# Editing an antibody Fv against UPF0401 protein c4569

The target is UPF0401 protein c4569 from Escherichia coli O6:H1.

Target sequence: MSDCHPVLLPEGPFSREQAVAVTTAYRNVLIEDDQGTHFRLVIRNAEGQLRWRCWNFEPDAGKQLNSYLASEGILRQ

Starting Fv, with VH and VL each numbered sequentially: VH: EVQLVQSGAEVKKPGSSVKVSCKASGGTSGNYPISWVRQAPGQGLEWMGVILMKNGDANYAQKFQGRVTITADESTSTAYMELSSLRSEDTAVYYCARLESPDGYRLSWGQGTLVTVSS VL: NFMLTQPHSVSESPGKTVTISCTRSSGDDLGYYIQWYQQRPGSAPTTVIYEDDKRASGVPDRFSGSIDSSSNSASLTISGLKTEDEADYYCQSYDSRIKGVVFGGGTKLTVL

A model of the two together, with the target as the first chain:
């Protein structure tokens, strides 16, 4: 499948499986600082500059992510 | 600013177990990770594992897999580290550490708990 | 395997500048941040630098952190050394392959 579709998460904390779905759909979204129980999800622009990040356990993590995906996400081809 | 207060020093015999507590107070409440790090006399810092308070999910360094159990009681904001089958080389100061805020990545550290394993 | 290597000890005179290195072993280091902790004798560690170059609250501005991508290393620089800076210093990062935390071996700073 060469085309990916937008992926939105529930507004609260998200799981590793949900994060992986996002990183699979968007080429500029990465899992960083992974400690097993928790990790960061990070969005960088085309130049590699940090645009957003949060820990997956933050109460509004998914809400933040969805907002930044709409403006900064780069879907994989 | 979060304060981490640990249980008192312990003297243990080889083969026994120890359970150290770490109570968080002040600072922002919530589902913060609590890490456990130990330091043998004259040695460096050694990561043992981490727990995410609300979920109860824990992850352990491979060296301690099978001997360490990290648990949490979210209602009291307390994490616990239990190390079993103690040996003399387990003599160390055991620290807990927690993030100070969700947007900050600075750790606050407990005062440490000396565990001495001797016959 | 991911390792953080620090010099065992460094020393310098009061008023001078010291740099403590922290070198990552080969491997993927993209997006990994370096923290620095200070541990005075008999005390718990305290955070000095987080996320490569951000000073923790209450830390003097003579402490600074930096990253050198070309050498895959981080540095803690302390200018205007004071005797109170005498401590052990540890760098720390994350290793996503083992899903864990890695500490450097520590550097003993002596202020002579």

All structures and binding outcomes described here are computed predictions, and none has been measured.

## Loops of both chains

Trial 1 combines VH D57Y in CDR-H2, VH Y105N in CDR-H3 and VL E51A in CDR-L2, and is predicted to impair binding. The edits remove two negative charges, add one aromatic ring and take away another. Neither the starting design nor the variant can be placed reliably on the target, so contacts offer no explanation. The starting design remains the incumbent, the best design so far.

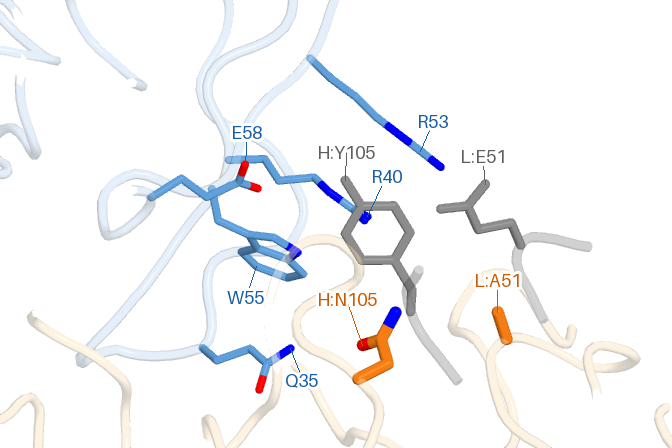
VH Y105N and VL E51A with target Q35, R40, R53, W55 and E58; old side chains are gray, new ones orange and target residues blue. In every panel, a dashed line is a polar contact in that particular model; only those that persist from model to model count as bonds in the text.

Trial 2 makes VH P33I in CDR-H1 with VL S96G and K99R in CDR-L3. The set is predicted to diminish binding. Replacing a proline and introducing a glycine could loosen both loops, but the pose is still uncertain, so this is conjecture.

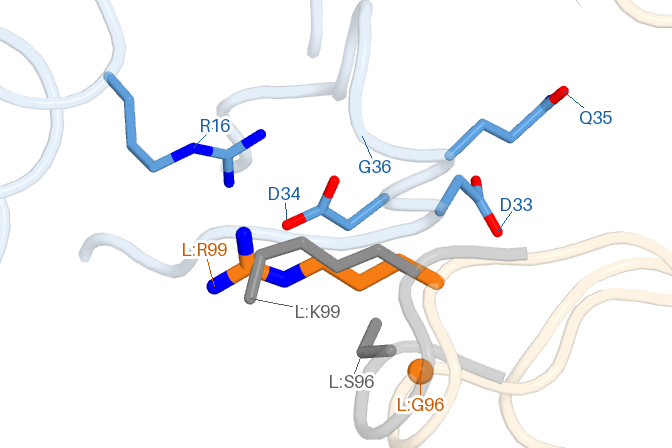
VL K99R and S96G with target R16, D33, D34, Q35 and G36.

In trial 3, VH P33A alone is predicted to impair binding. There are again no dependable contacts to compare. Because proline restricts the backbone, it may support a CDR-H1 shape that alanine holds less well.

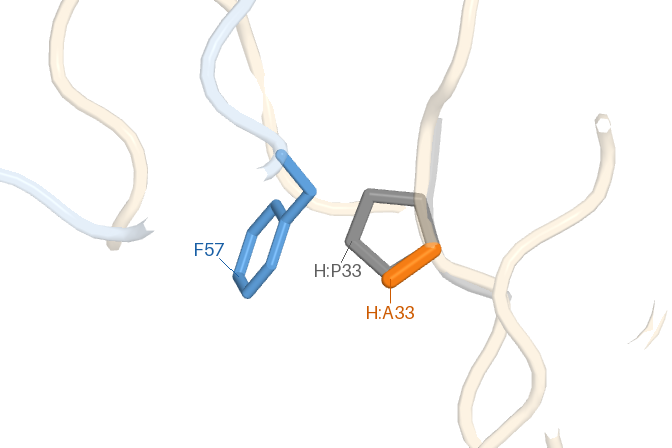
VH P33A with target F57, the old binder superimposed on the new pose.

Trial 4 joins VH D103H in CDR-H3 to VL G31N and Y32S in CDR-L1, and is predicted to improve binding greatly. A well-defined pose emerges. VL N31 lies against target R44, and VL S32 hydrogen-bonds to target D33, a natural pairing of hydroxyl and carboxylate. VH H103 makes no consistent contact, though removing a negative charge could matter at a distance. No single edit can be credited, and all three pass into the new incumbent.

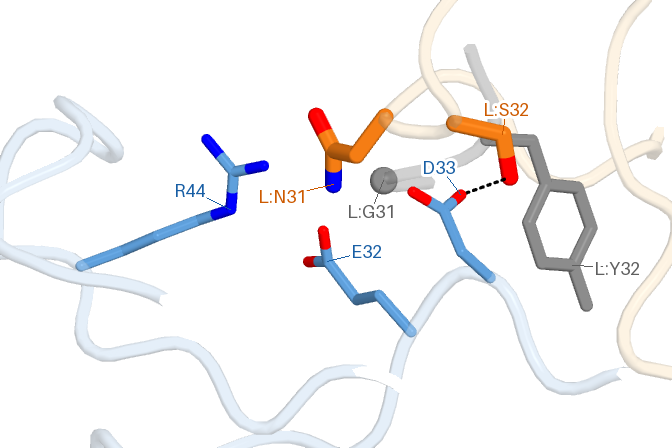
VL G31N and Y32S with target E32, D33 and R44.

## The aromatic patch, the arginines and their surroundings

Trial 5, VH K54I in CDR-H2, is predicted to diminish binding. Neither side chain touches the target consistently. Elsewhere, VH H103 gains a backbone hydrogen bond to target R40, while packing is lost between VH Y105 and target E58 and between VL Y33 and target R40. The effect seems indirect, perhaps a shift in how the Fv sits.

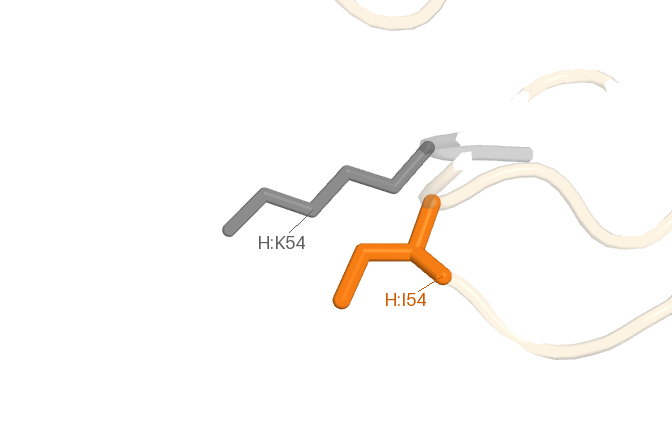
VH K54I, with no target residue near enough to draw.

Trial 6 pairs VH P33V with VL S96A, which together are predicted to impair binding severely. In the incumbent, VH P33 rests against target H38 and F57, and VL S96 hydrogen-bonds to the backbone of target D33 and D34. The variant has no reliable pose. Valine lacks the proline ring and alanine lacks the hydroxyl, so either edit could remove an anchor.

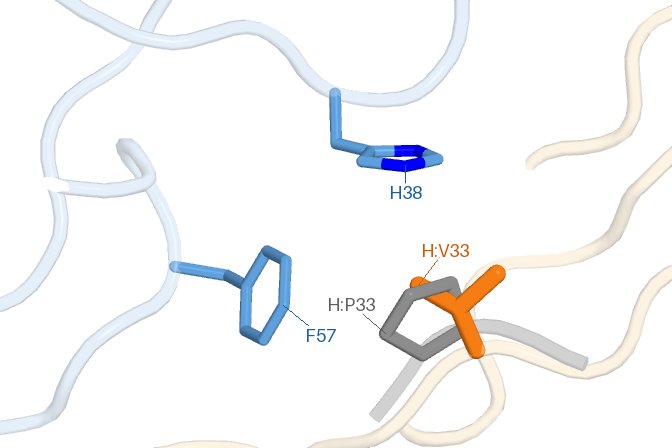
VH P33V with target H38 and F57.

The single edit of trial 7, VL E51S, is predicted to diminish binding sharply. The glutamate forms salt bridges with R40 and R53, both on target strands, and also packs against R53. Serine, short and neutral, keeps no lasting contact. With the edit isolated, a negative charge that reaches this arginine pair appears to be a major support of the interface.

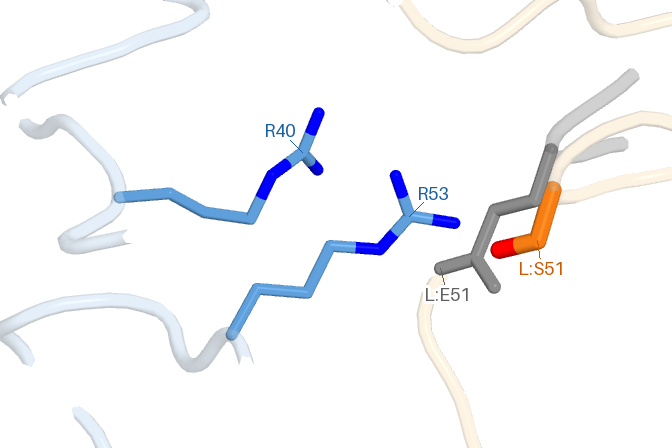
VL E51S with target R40 and R53.

Trial 8 repeats VL E51S alongside VH L52G in CDR-H2 and VH L99K in CDR-H3. It is predicted to impair binding greatly, and the pose becomes uncertain. In the incumbent, VH L52 covers target T37, H38 and F57, while VH L99 meets target W55 and F57. Glycine removes one nonpolar surface and lysine puts a charge on the other. Both could be costly, but VL E51S causes a large predicted loss even alone.

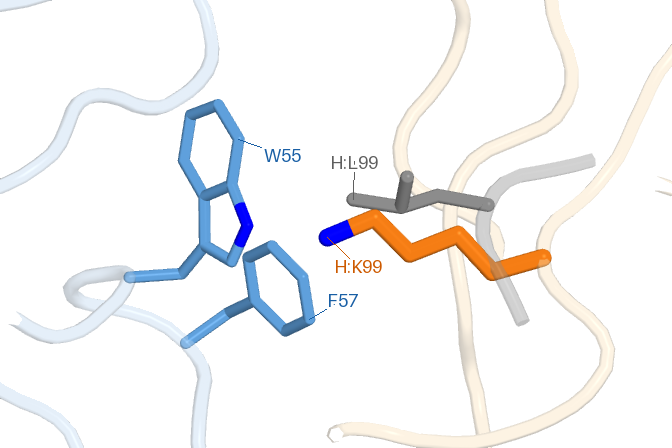
VH L99K with target W55 and F57, the variant superimposed on the earlier design's pose.

In trial 9, VH L52K with VL N31Q and Y33I in CDR-L1 is predicted to diminish binding substantially. VH K52 keeps the contact with target T37 but loses the rings of H38 and F57. VL Q31 only grazes target E32 and R44, where asparagine packs against R44. VL I33 still meets target R53 but gives up tyrosine's hydrogen bond to it and the packing against R40. All three sites lose something, so the cost cannot be assigned to one.

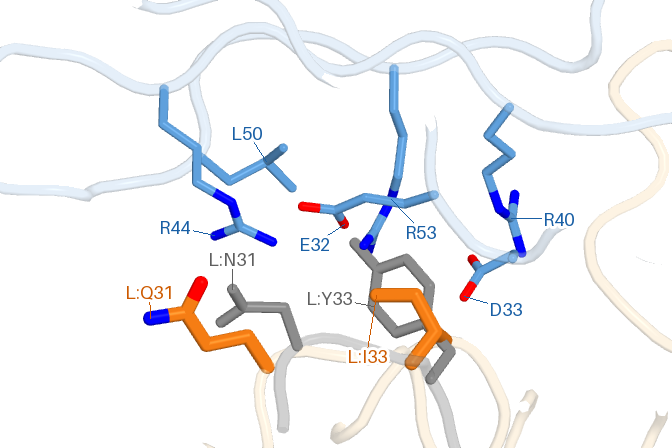
VL Y33I and N31Q with target E32, D33, R40, R44, L50 and R53.

Trial 10 makes VH L99Y and VL Y33N, and is predicted to leave binding about unchanged. VH Y99 packs against target W55 and F57 as leucine does, whereas VL N33 only brushes target D33, R40 and R53. VH P102, H103 and G104 gain contacts with target P59, E58 and W55, respectively, and VH L52 loses target F57. Gains and losses may cancel, or both edits may simply be tolerated. The incumbent stays.

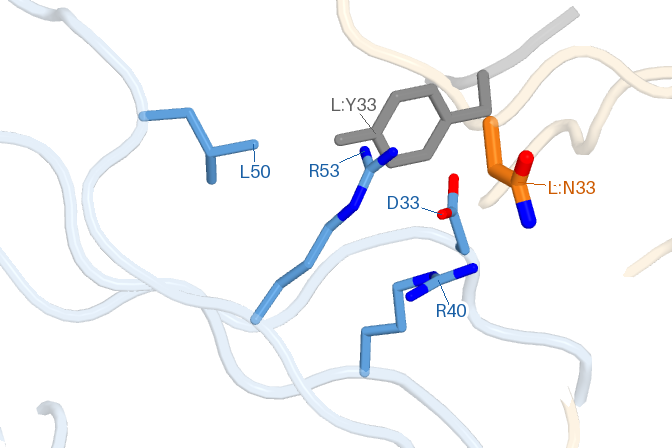
VL Y33N with target D33, R40, L50 and R53.

## The L3, H1 and L1 loops

Trial 11 introduces VL S96R, which is predicted to impair binding. Serine's hydrogen bonds to the backbone of target D33 and D34 disappear, and arginine finds no stable partner. VL S32 also loses target D33, VL Y33 loses target R40, and VH Y105 loses target E58. Although this target loop is acidic, a small donor that fits against its backbone seems more useful here than a long, positive side chain.

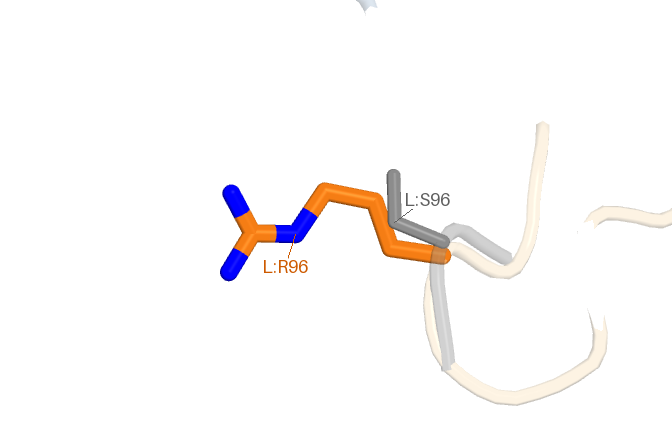
VL S96R, the old binder superimposed on the new pose, with no target residue near enough to draw.

VH Y32N in CDR-H1, the edit of trial 12, is predicted to diminish binding. Tyrosine packs against target F57, which asparagine hardly reaches. A small polar amide is probably a poor substitute for a broad ring beside phenylalanine.

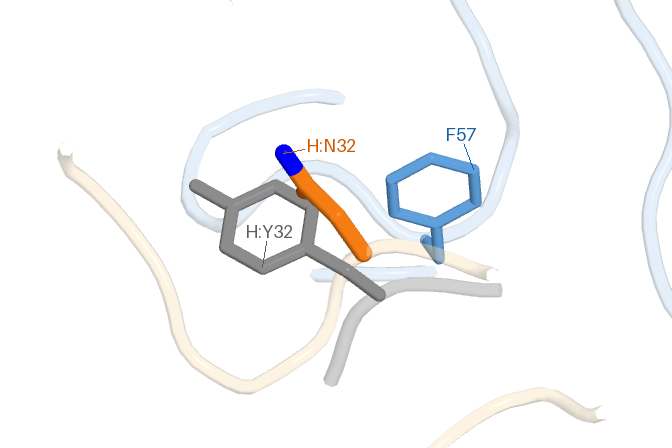
VH Y32N with target F57.

Trial 13 makes VL Y33S and is predicted to boost binding. Tyrosine packs against target R40 and R53 and hydrogen-bonds to R53, while serine only skims D33, R40 and R53. The contacts therefore do not explain the gain. A smaller residue may ease crowding near the arginines, which would fit the apparent tolerance of asparagine; isoleucine appears only among other potentially costly edits. VL S33 joins the incumbent.

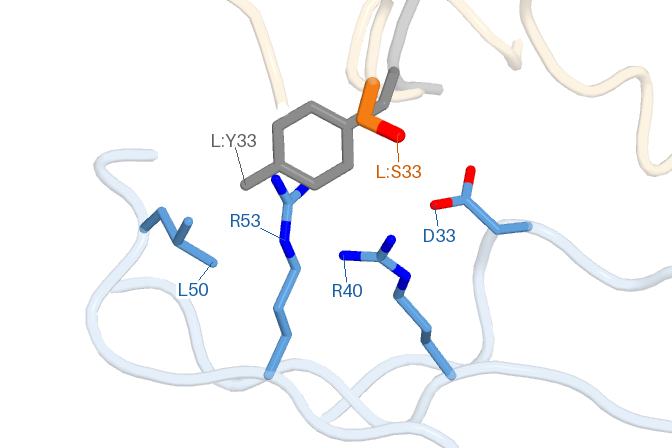
VL Y33S with target D33, R40, L50 and R53.

## Around the target's D33–H38 loop and CDR-H3

Trial 14 couples VL E51I with VL Y94F in CDR-L3, and the pair is predicted to impair binding. Isoleucine still touches target R53 but cannot form either salt bridge. Phenylalanine preserves tyrosine's packing against target D33 and Q35. CDR-H3 gains hydrogen bonds to target W55 and E58, while VH Y32 loses target F57 and VL N31 loses target R44. Trial 7 suggests the missing charge as a cause, although this pair does not isolate it.

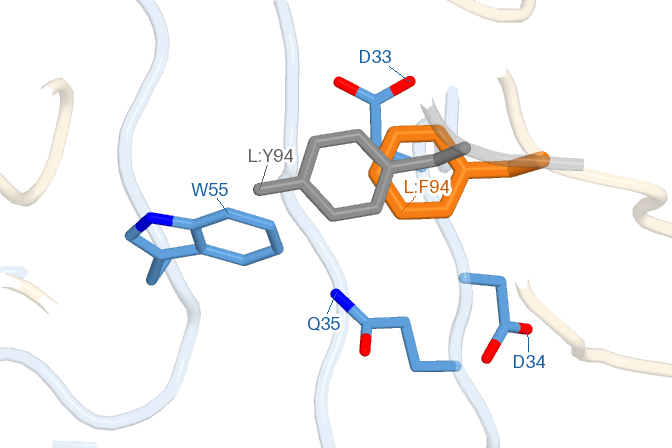
VL Y94F with target D33, D34, Q35 and W55.

In trial 15, the CDR-H2 edits VH V50D and L52N are predicted to diminish binding greatly. Aspartate keeps valine's contact with target T37 and adds hydrogen bonds to Q35 and T37. Asparagine scarcely reaches target T37 and loses leucine's packing against H38 and F57. Polar groups must shed water to enter an interface, and the new bonds probably cannot repay both that cost and the lost packing.

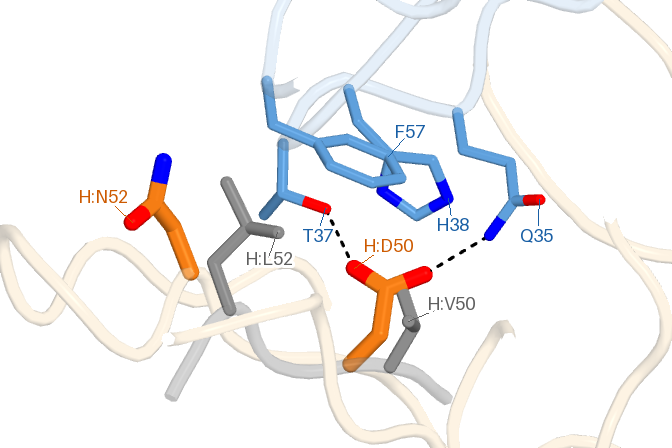
VH V50D and L52N with target Q35, T37, H38 and F57.

Trial 16 combines VH P102K in CDR-H3 with VL Y94S. Together they are predicted to improve binding. VL S94 gives up tyrosine's contact with target Q35 but stays against D33 and hydrogen-bonds to it. VH K102 loses proline's packing against target P59 and only grazes E58. Its neighbor VH S101, however, now meets target W55 and F57 and hydrogen-bonds to E58, while VH Y32 leaves F57. The gain may come from a resettled CDR-H3, the new VL hydrogen bond, or both. Both edits enter the incumbent.

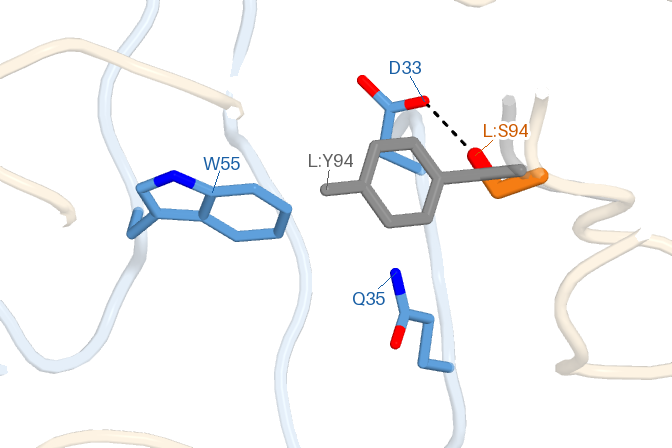
VL Y94S with target D33, Q35 and W55.

Trial 17, VH V50H, is predicted to impair binding. In this incumbent valine touches target H38; histidine adds packing and hydrogen bonds to target T37 and Q35, bonding to the latter's backbone. Yet VH S101 loses its packing against target W55 and F57, VH G104 loses its backbone bond to W55, and VL K54 approaches the like charge of target R53. The larger residue seems to win local contacts by displacing others.

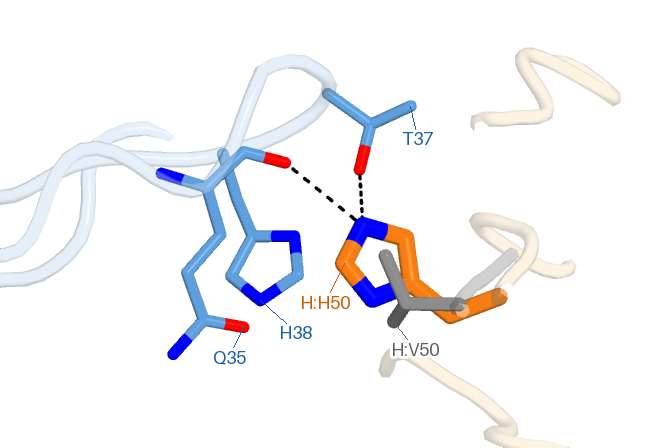
VH V50H with target Q35, T37 and H38.

Trial 18 makes VH D57G in CDR-H2 with VH S101N and G104Y in CDR-H3, and is predicted to diminish binding. VH position 57 has only a glancing contact with target T37 either way. VH N101 loses serine's hold on target W55, F57 and E58, and VH Y104 loses glycine's backbone bond to W55. Hydrogen bonds from VH Y105 to target Q35 and from VL S96 to target D33 also go. CDR-H3 may need small residues at these sites to lie close to the target.

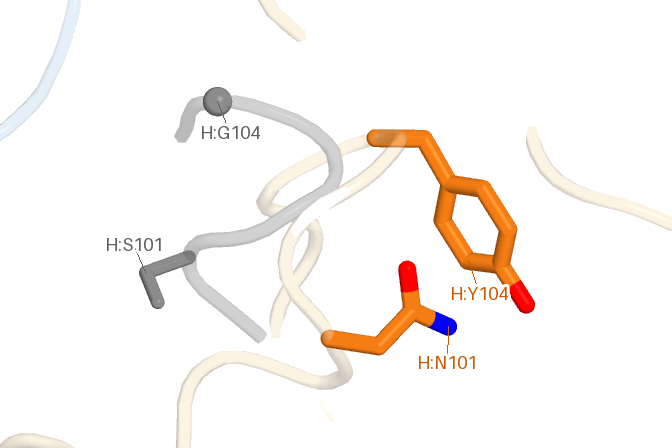
VH G104Y and S101N, the old binder superimposed on the new pose, with no target residue near enough to draw.

## The whole interface

The best design overall is the incumbent from trial 16. It carries VH P102K and D103H with VL G31N, Y32S, Y33S and Y94S. Together these are predicted to improve binding greatly over the start, and the interface is modelled with confidence.

Final sequences: VH: EVQLVQSGAEVKKPGSSVKVSCKASGGTSGNYPISWVRQAPGQGLEWMGVILMKNGDANYAQKFQGRVTITADESTSTAYMELSSLRSEDTAVYYCARLESKHGYRLSWGQGTLVTVSS VL: NFMLTQPHSVSESPGKTVTISCTRSSGDDLNSSIQWYQQRPGSAPTTVIYEDDKRASGVPDRFSGSIDSSSNSASLTISGLKTEDEADYYCQSSDSRIKGVVFGGGTKLTVL

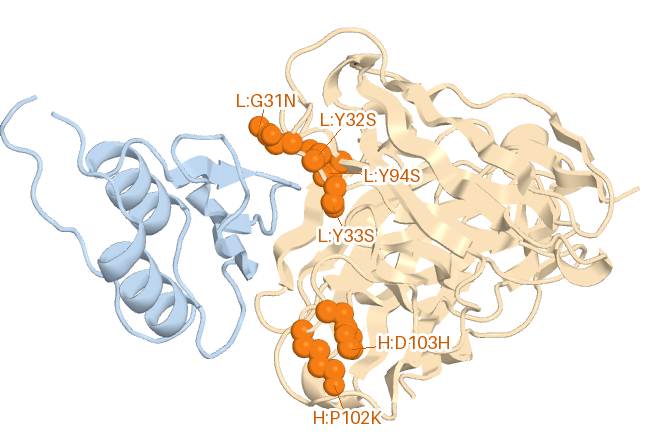
The final complex, with the target pale blue, the binder pale orange and side chains that differ from the start as orange spheres.

The predictions favor a glutamate at VL 51 to pair with target R40 and R53. Around it they favor compact polar side chains: VL N31 against target R44, VL S33, which hydrogen-bonds to target R40 in the final model, VL S94 at target D33, and VL S96 on the backbone of target D33 and D34. Support for VL N31 and S94 comes only from combined edits.

Over target T37, H38, W55 and F57, the predictions favor nonpolar packing from VH P33, V50, L52 and L99, with tyrosine possibly tolerated at VH 99. Small VH S101 and G104 appear to let CDR-H3 settle against target W55, F57 and E58, while VH N59 and Y105 hydrogen-bond to target Q35.

The changes they disfavor are neutralizing VL E51, placing arginine at VL 96, replacing VH P33, and making VH 50 and 52 polar. Extra hydrogen bonds at one site do not ensure better predicted binding when packing elsewhere is lost.